Side-chain swaps in a minibinder against a Flavobacterium DUF4304 protein

The target was a DUF4304 domain-containing protein from Flavobacterium.

Target sequence: MEYLNNSIYGNESLSKIIDNLRDWNFETLDGIGFCRKHDKYSFIELKVYHLSHYPEKDKIENHYSYYSYLDWKVDTNQFPLDYYEYGKEELIKYAEFITNWFSSIKGEKINLVFEINFAGYAPADTWGRGAAGQALLNAIVSCFDKDLYKIGMERKERDHPLENGIYQSVYSPRRI

Starting binder sequence: HLRPLTDEEVVELARAFAEKWEQILAGFLQIQLAGAEGEESDRRTDELQDQFRELPDAFEREERRMQQ

Predicted complex (target, then binder):
Amino acid sequence: MEYLNNSIYGNESLSKIIDNLRDWNFETLDGIGFCRKHDKYSFIELKVYHLSHYPEKDKIENHYSYYSYLDWKVDTNQFPLDYYEYGKEELIKYAEFITNWFSSIKGEKINLVFEINFAGYAPADTWGRGAAGQALLNAIVSCFDKDLYKIGMERKERDHPLENGIYQSVYSPRRI
Amino acid sequence: HLRPLTDEEVVELARAFAEKWEQILAGFLQIQLAGAEGEESDRRTDELQDQFRELPDAFEREERRMQQ
Repeated sequence: MEYLNNSIYGNESLSKIIDNLRDWNFETLDGIGFCRKHDKYSFIELKVYHLSHYPEKDKIENHYSYYSYLDWKVDTNQFPLDYYEYGKEELIKYAEFITNWFSSIKGEKINLVFEINFAGYAPADTWGRGAAGQALLNAIVSCFDKDLYKIGMERKERDHPLENGIYQSVYSPRRI
Repeated sequence: HLRPLTDEEVVELARAFAEKWEQILAGFLQIQLAGAEGEESDRRTDELQDQFRELPDAFEREERRMQQ
């Protein structure tokens, strides 16, 4: 029963997130999430658009099937391209499943654009292998929960600090 | 041989996986909200990630079945 009681905190928070998603009127969503464990680290900050509201939809007009679009806008001078290429298929699969979940909650077919504007990595850790997908999931739930969003922003400021006007994609935790 | 799903079939397919997806999400949220770190928390996260990892493949298989 203790195992089922973890739903007191998780299911209540999820119910609130689902209610907020159900009430979503296609305004731009802002999300930030990460996953760190063992030898894996991924950090993602994004905007989510309903396709009909995406300013650059001409860029993606030939993108079809699976109901989602991934727009990678992370600075390649900050984030090594090979980390993205390693996790890209994982992100696409998770994004499509998230999009289908939106459709289930809204009760209509939804098409989403996941515009990733910042990503964090750690050189000693793998990007992907579950961590990128988890970071994406955590970013999505933070779109509908201000406390989760705040946690993500505080982690960004701590682990990817602003230096000379630019947030650092490399994991660089502040010293105390 | 595979026909496109209708919009209604897309919603139906998505709803067939919603309960399991939401149980997995509730587990992740419980870990995150508790602020738990360490080997037990990592093991729990790994178990939930394993369950989640299977869902996209299962979804694609069911989608293909409905398209036949």

All structures and outcomes described here were computed predictions, and none was measured in a laboratory.

The first mutant carried valine in place of Pro56, in the binder's second helix, and the modelled interface improved. Proline had only grazed the target's Lys93 and Phe97, whereas valine packed against both. Fuller nonpolar contact and the removal of a proline from a helix may both have helped, outweighing losses that included the salt bridge from binder Asp57 to target Lys93. Val56 was carried forward.

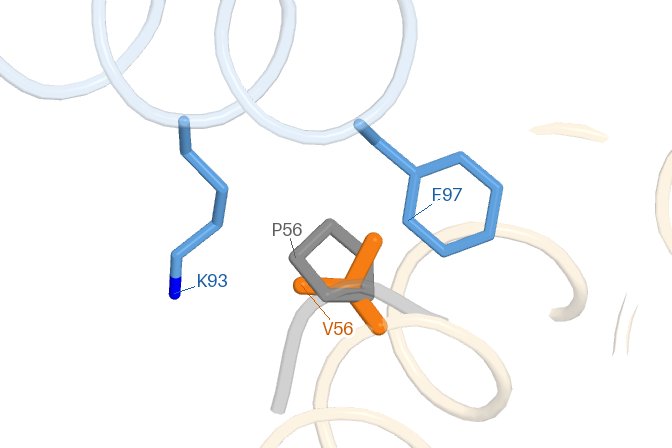
Valine (orange) in place of binder Pro56 (gray), with target Lys93 and Phe97 in blue. Only one of the repeated predictions is pictured each time, with dashes for its possible hydrogen bonds; a bond that most other predictions lack is treated as absent in the text.

Leucine in place of Phe28, in the first helix, left the modelled interface about level with the best design so far. Phenylalanine had rested against target Gln134 and Leu137, and leucine retained only Gln134. The smaller hydrophobic side chain appeared sufficient, but the swap was not kept.

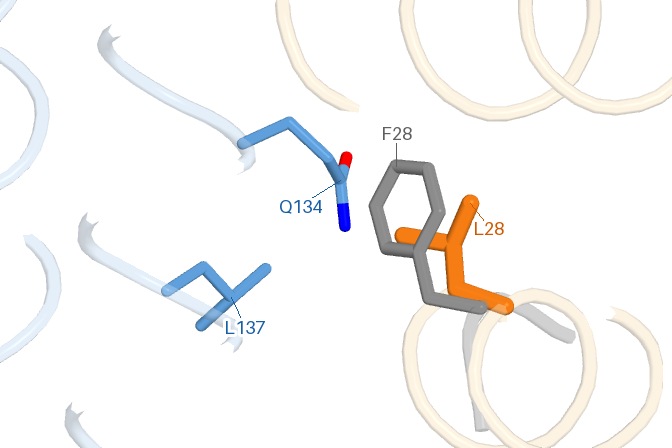
Leucine in place of binder Phe28, with target Gln134 and Leu137.

Valine in place of Glu39, in the second helix, was computed to be neutral and was not adopted. Neither residue made a lasting contact with the target, which probably explained the tolerance. Nearby, binder Asp46 shifted its salt bridge from target Lys37 to Lys40.

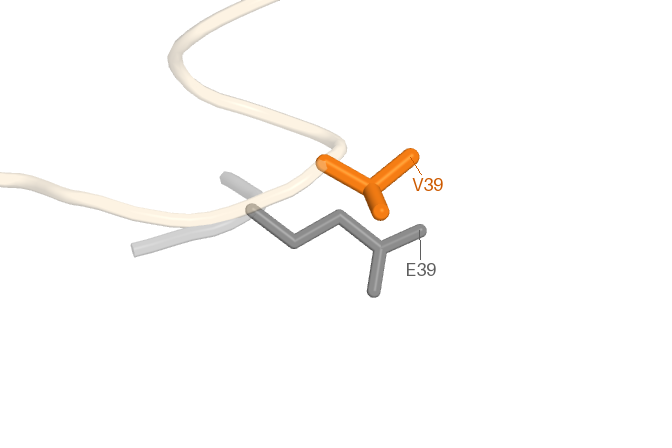
Valine in place of binder Glu39, with no target residue near enough to be drawn.

With lysine in place of Glu63, toward the end of the second helix, the modelled interface improved. Glutamate had merely brushed target Tyr66, while lysine formed a salt bridge with target Glu96. Reversing the charge near this acidic residue was the likely benefit, although other contacts also shifted, with binder Phe17 and Glu22 gaining packing against target Phe97 and Trp101, respectively. Lys63 joined Val56 in the best design so far.

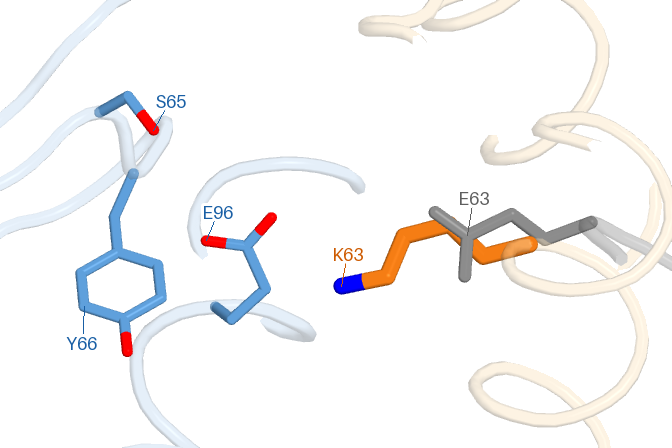
Lysine in place of binder Glu63, with target Ser65, Tyr66 and Glu96.

Tyrosine in place of Leu5, in the binder's N-terminal loop, was computed to be unfavorable. Leucine had scarcely reached target Tyr67, and the tyrosine made a backbone hydrogen bond to it. Farther away, however, binder Glu22 lost its packing against target Trp101, as did binder Gln32 against target Phe34. The local contacts did not explain the result, and Leu5 stayed.

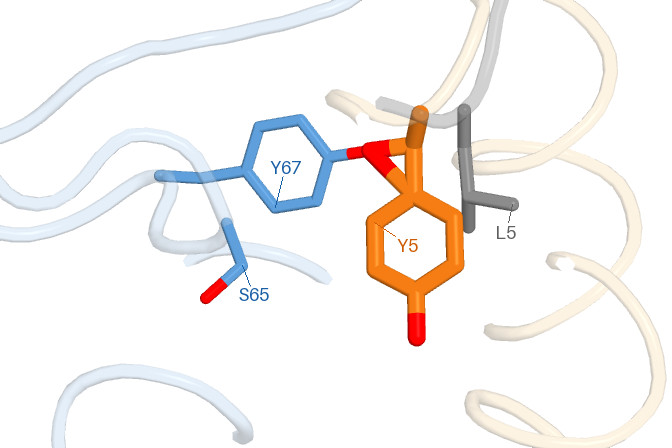
Tyrosine in place of binder Leu5, with target Ser65 and Tyr67.

Glutamate in place of Asp7, early in the first helix, made little difference to the modelled interface. Both acidic side chains lay against target Lys109, so the extra length apparently added little to an already suitable charge pairing. Asp7 was retained.

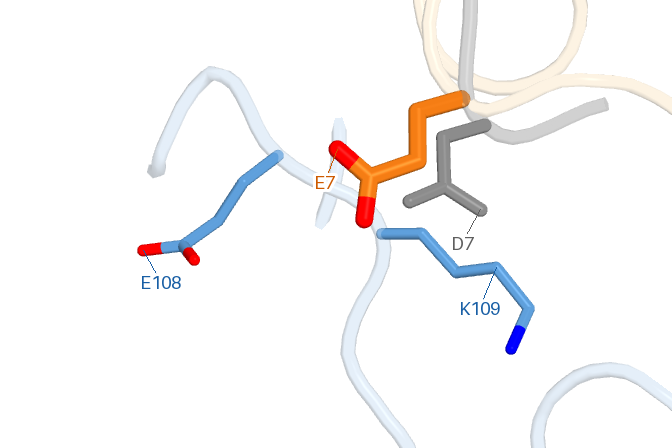
Glutamate in place of binder Asp7, with target Glu108 and Lys109.

The next mutant had glutamate in place of Arg53, in the second helix, and the modelled interface deteriorated. Arginine had made only glancing contact with target Tyr94 and Arg129, whereas glutamate formed a salt bridge with target Lys93. Yet binder Phe17, Glu22 and Gln32 stopped packing against the target's aromatic Phe97, Trp101 and Phe34, respectively. Those losses may have outweighed the new charge pair and the gains elsewhere, and the swap was dropped.

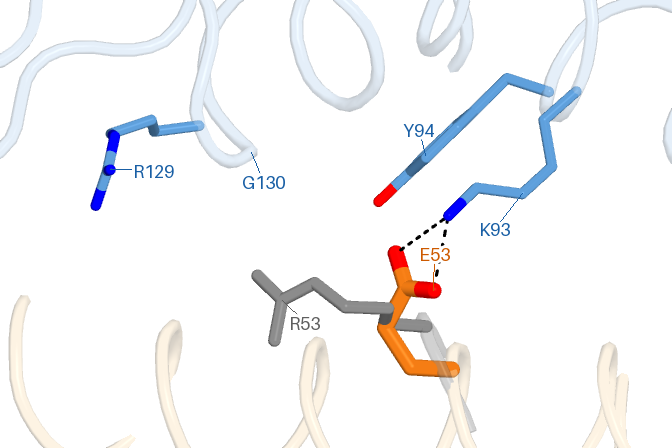
Glutamate in place of binder Arg53, with target Lys93, Tyr94 and Arg129.

Histidine in place of Phe59, in the second helix, was computed to be neutral. Phenylalanine had packed against target Phe97 and Asn100. Histidine preserved the contact with Phe97 and hydrogen-bonded to Asn100, suggesting that a polar ring could serve between these aromatic and amide partners. Binder Glu60 also came close to the like-charged target Glu96. Phe59 remained.

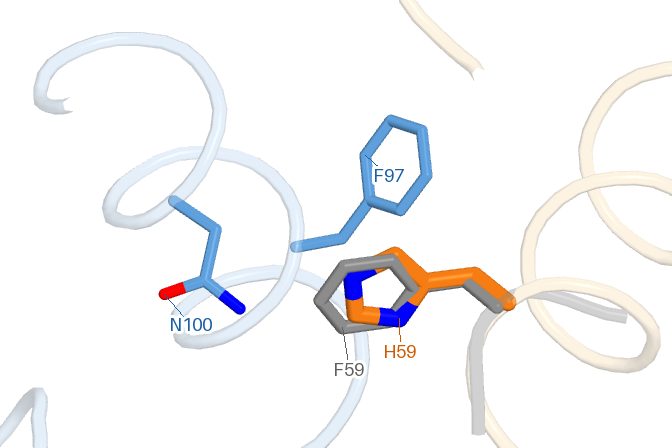
Histidine in place of binder Phe59, with target Phe97 and Asn100.

With threonine in place of Phe28, in the first helix, the modelled interface deteriorated. Packing against target Gln134 and Leu137 gave way to marginal contact with Gln134 and Asn138, and binder Glu22 lost both its hydrogen bond and its packing with target Trp101. Since leucine had been tolerated here, threonine was probably too short or too polar, and its branching near the backbone is also less suited to a helix. The swap was discarded.

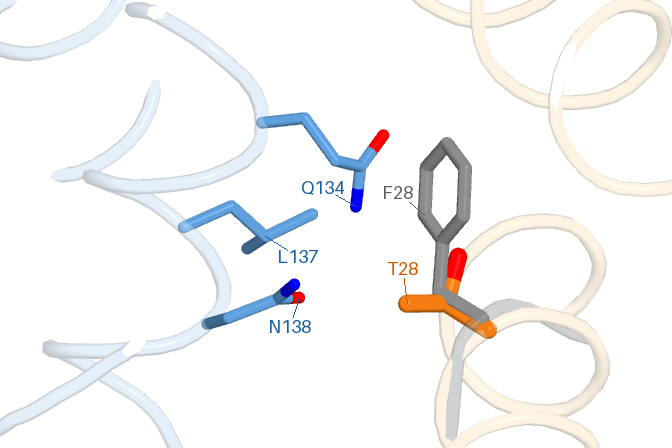
Threonine in place of binder Phe28, with target Gln134, Leu137 and Asn138.

Leucine in place of Phe28 was tried again, now alongside Lys63, and the modelled interface held steady. As before, leucine packed against target Gln134 but not Leu137. This supported the inference that the position needed enough hydrophobic bulk to reach Gln134, with or without an aromatic ring. The best design so far kept Phe28.

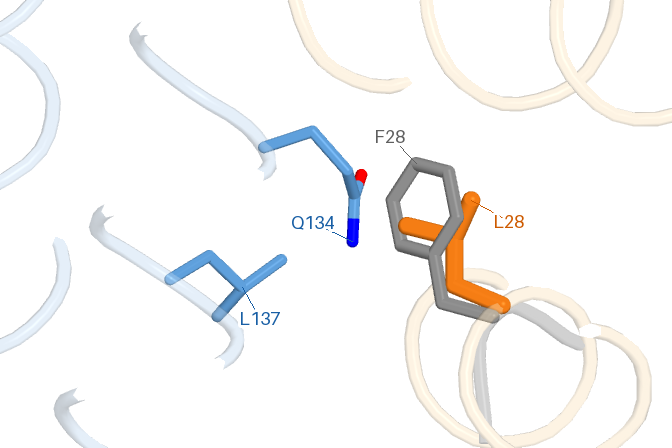
Leucine in place of binder Phe28, shown beside target Gln134 and Leu137.

Asparagine in place of Gln30, in the first helix, was computed to be neither favorable nor unfavorable. Glutamine had packed against target Ser7 and Tyr9 and hydrogen-bonded to the backbone of Gly10. The shorter amide stayed against Ser7 and bonded to the target backbone at Tyr3, Asn6 and Gly10. The added hydrogen bonds brought no evident advantage, and the swap was not kept.

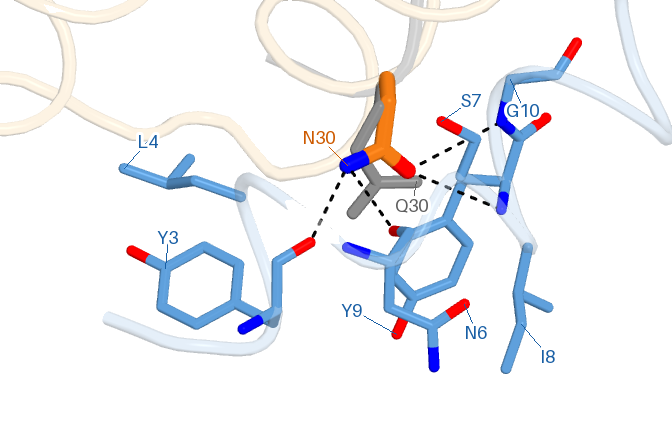
Asparagine in place of binder Gln30, with target Tyr3, Asn6, Ser7, Tyr9 and Gly10.

Valine in place of Glu22, midway along the first helix, was computed to be unfavorable. Glutamate had packed against target Leu14 and Trp101 and formed a hydrogen bond with the tryptophan. Valine kept only the Leu14 contact. Even among these hydrophobic neighbors, the site seemed to favor a longer side chain whose tip could accept a hydrogen bond from the indole ring. Glu22 was retained.

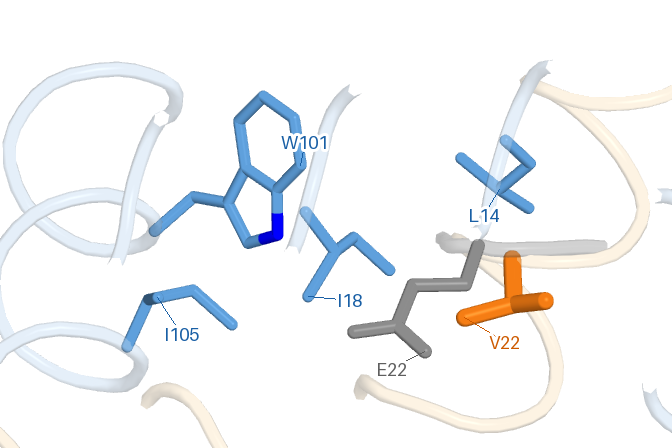
Valine in place of binder Glu22, with target Leu14, Ile18, Trp101 and Ile105.

A mutant with histidine in place of Gln30 showed no appreciable change in the quality of the modelled interface. Histidine reproduced glutamine's contacts with target Ser7, Tyr9 and Gly10, and added packing against Asn6 and hydrogen bonds to the backbone of Asn6 and Tyr9. Extra contact with the target's N-terminal stretch again seemed to count for little, and Gln30 stayed.

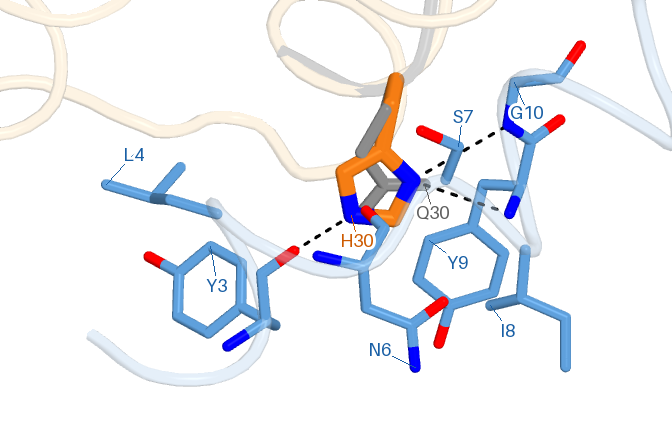
Histidine in place of binder Gln30, with target Asn6, Ser7, Tyr9 and Gly10.

Glutamate in place of Gln32, late in the first helix, was computed to be neutral. Both residues packed against target Phe34 and Leu148, but glutamate gave up the hydrogen bond to target Asn138 and gained contact with Ile151. Their similar shape may have mattered more than their difference in charge. The swap was not carried forward.

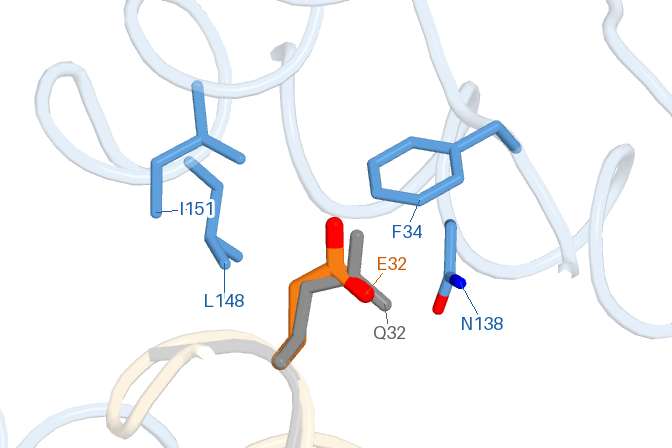
Glutamate in place of binder Gln32, with target Phe34, Asn138, Leu148 and Ile151.

With valine in place of Gln30, the modelled interface neither improved nor deteriorated. Valine packed only against target Asn6, giving up glutamine's contacts with Ser7 and Tyr9 and its hydrogen bond to Gly10. Together with the asparagine and histidine mutants, this suggested that side-chain hydrogen bonds were dispensable here. The best design so far was unchanged.

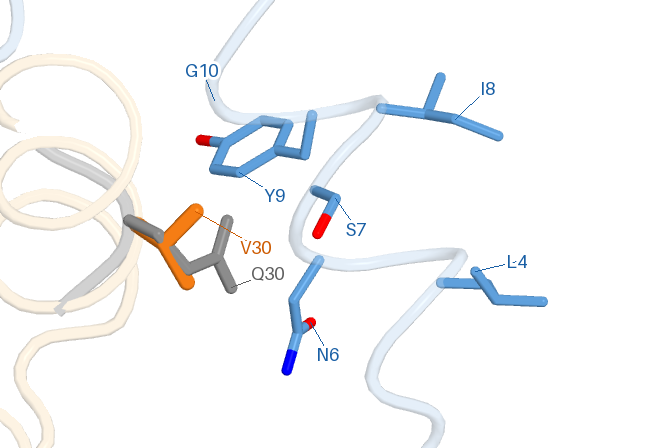
Valine in place of binder Gln30, with target Asn6, Ser7, Tyr9 and Gly10.

Glycine in place of Ala14, in the first helix, was computed to be favorable. Alanine had packed against target Asn100 and Ser104, while glycine only skimmed these residues and Trp101. Binder Pro4 gained packing against target Tyr66, binder Leu5 gained a backbone hydrogen bond to the same residue, and binder Asp7 formed a salt bridge with target Lys109. Glycine usually destabilizes a helix, but removing the methyl group may have let the binder's N-terminal end settle against the target. Gly14 was carried forward.

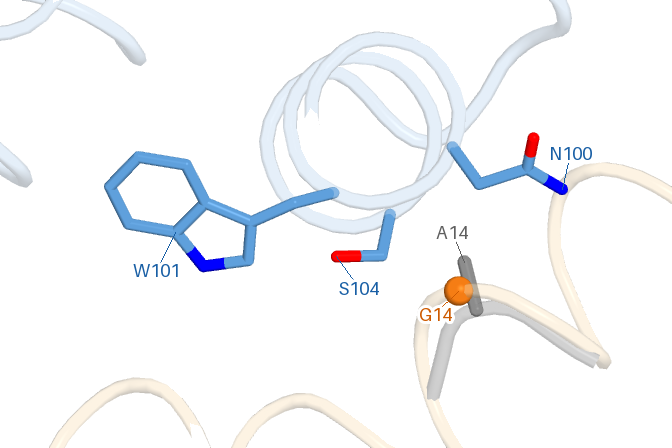
Glycine in place of binder Ala14, with target Asn100, Trp101 and Ser104.

Valine in place of Leu29, in the first helix, left the modelled interface on a par with the best design so far. Leucine had packed against target Ser13, Leu14, Ile17 and Leu148, and valine reached only Leu148. Binder Gln32 gained contacts with target Asn138 and Leu148, which may have compensated in part, but the contacts did not fully explain the tolerance. Leu29 was kept.

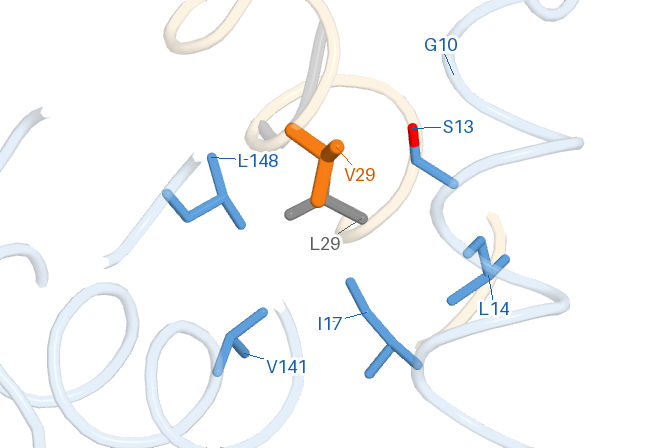
Valine in place of binder Leu29, with target Ser13, Leu14, Ile17 and Leu148.

The best design overall combined glycine in place of Ala14, valine in place of Pro56 and lysine in place of Glu63. Its modelled interface was greatly improved over that of the starting binder and was predicted with confidence.

Final binder sequence: HLRPLTDEEVVELGRAFAEKWEQILAGFLQIQLAGAEGEESDRRTDELQDQFRELVDAFEREKRRMQQ

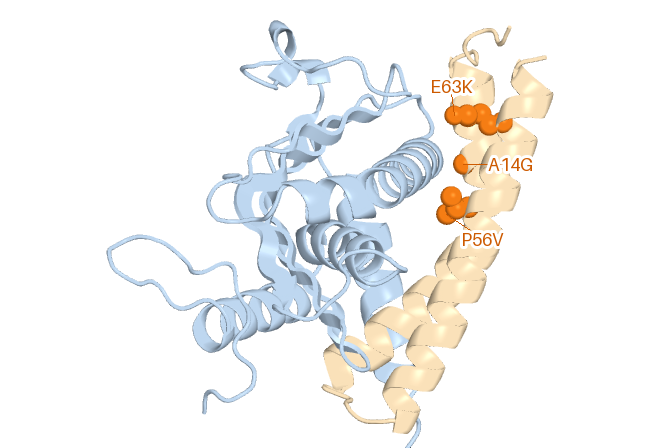
The final complex, with the target in pale blue, the binder in pale orange and the side chains that differ from the start as orange spheres.

Taken together, the predictions favored a binder that covered the target helix bearing Phe97 and Trp101 with large hydrophobic side chains. Binder Phe17, Trp21, Leu25, Phe52, Leu55 and Phe59 formed this core, although only Phe59 was varied, and it tolerated histidine. At the edges, binder Asp7, Glu37 and Asp46 paired with target Lys109, Arg155 and Lys37, respectively. The preferred binder residues were valine at position 56 against target Phe97, a positively charged lysine at 63 opposite target Glu96, and glycine at 14, facing target Asn100 and Ser104. Position 22 appeared to need a long hydrogen-bond acceptor for target Trp101, and position 28 a hydrophobic side chain such as leucine or phenylalanine. Binder positions 7, 29, 30, 32 and 39 accepted the alternatives tried.

The predictions favored avoiding proline at binder position 56, glutamate at 53 or 63, valine at 22, threonine at 28 and tyrosine at 5. Every unfavorable mutant lost the packing of binder Glu22 against target Trp101, which suggested that this contact was worth preserving, although gaining it did not always bring an improvement. A new hydrogen bond or salt bridge was likewise no guarantee of a better modelled interface, particularly when packing against the target's aromatic residues was lost along the way.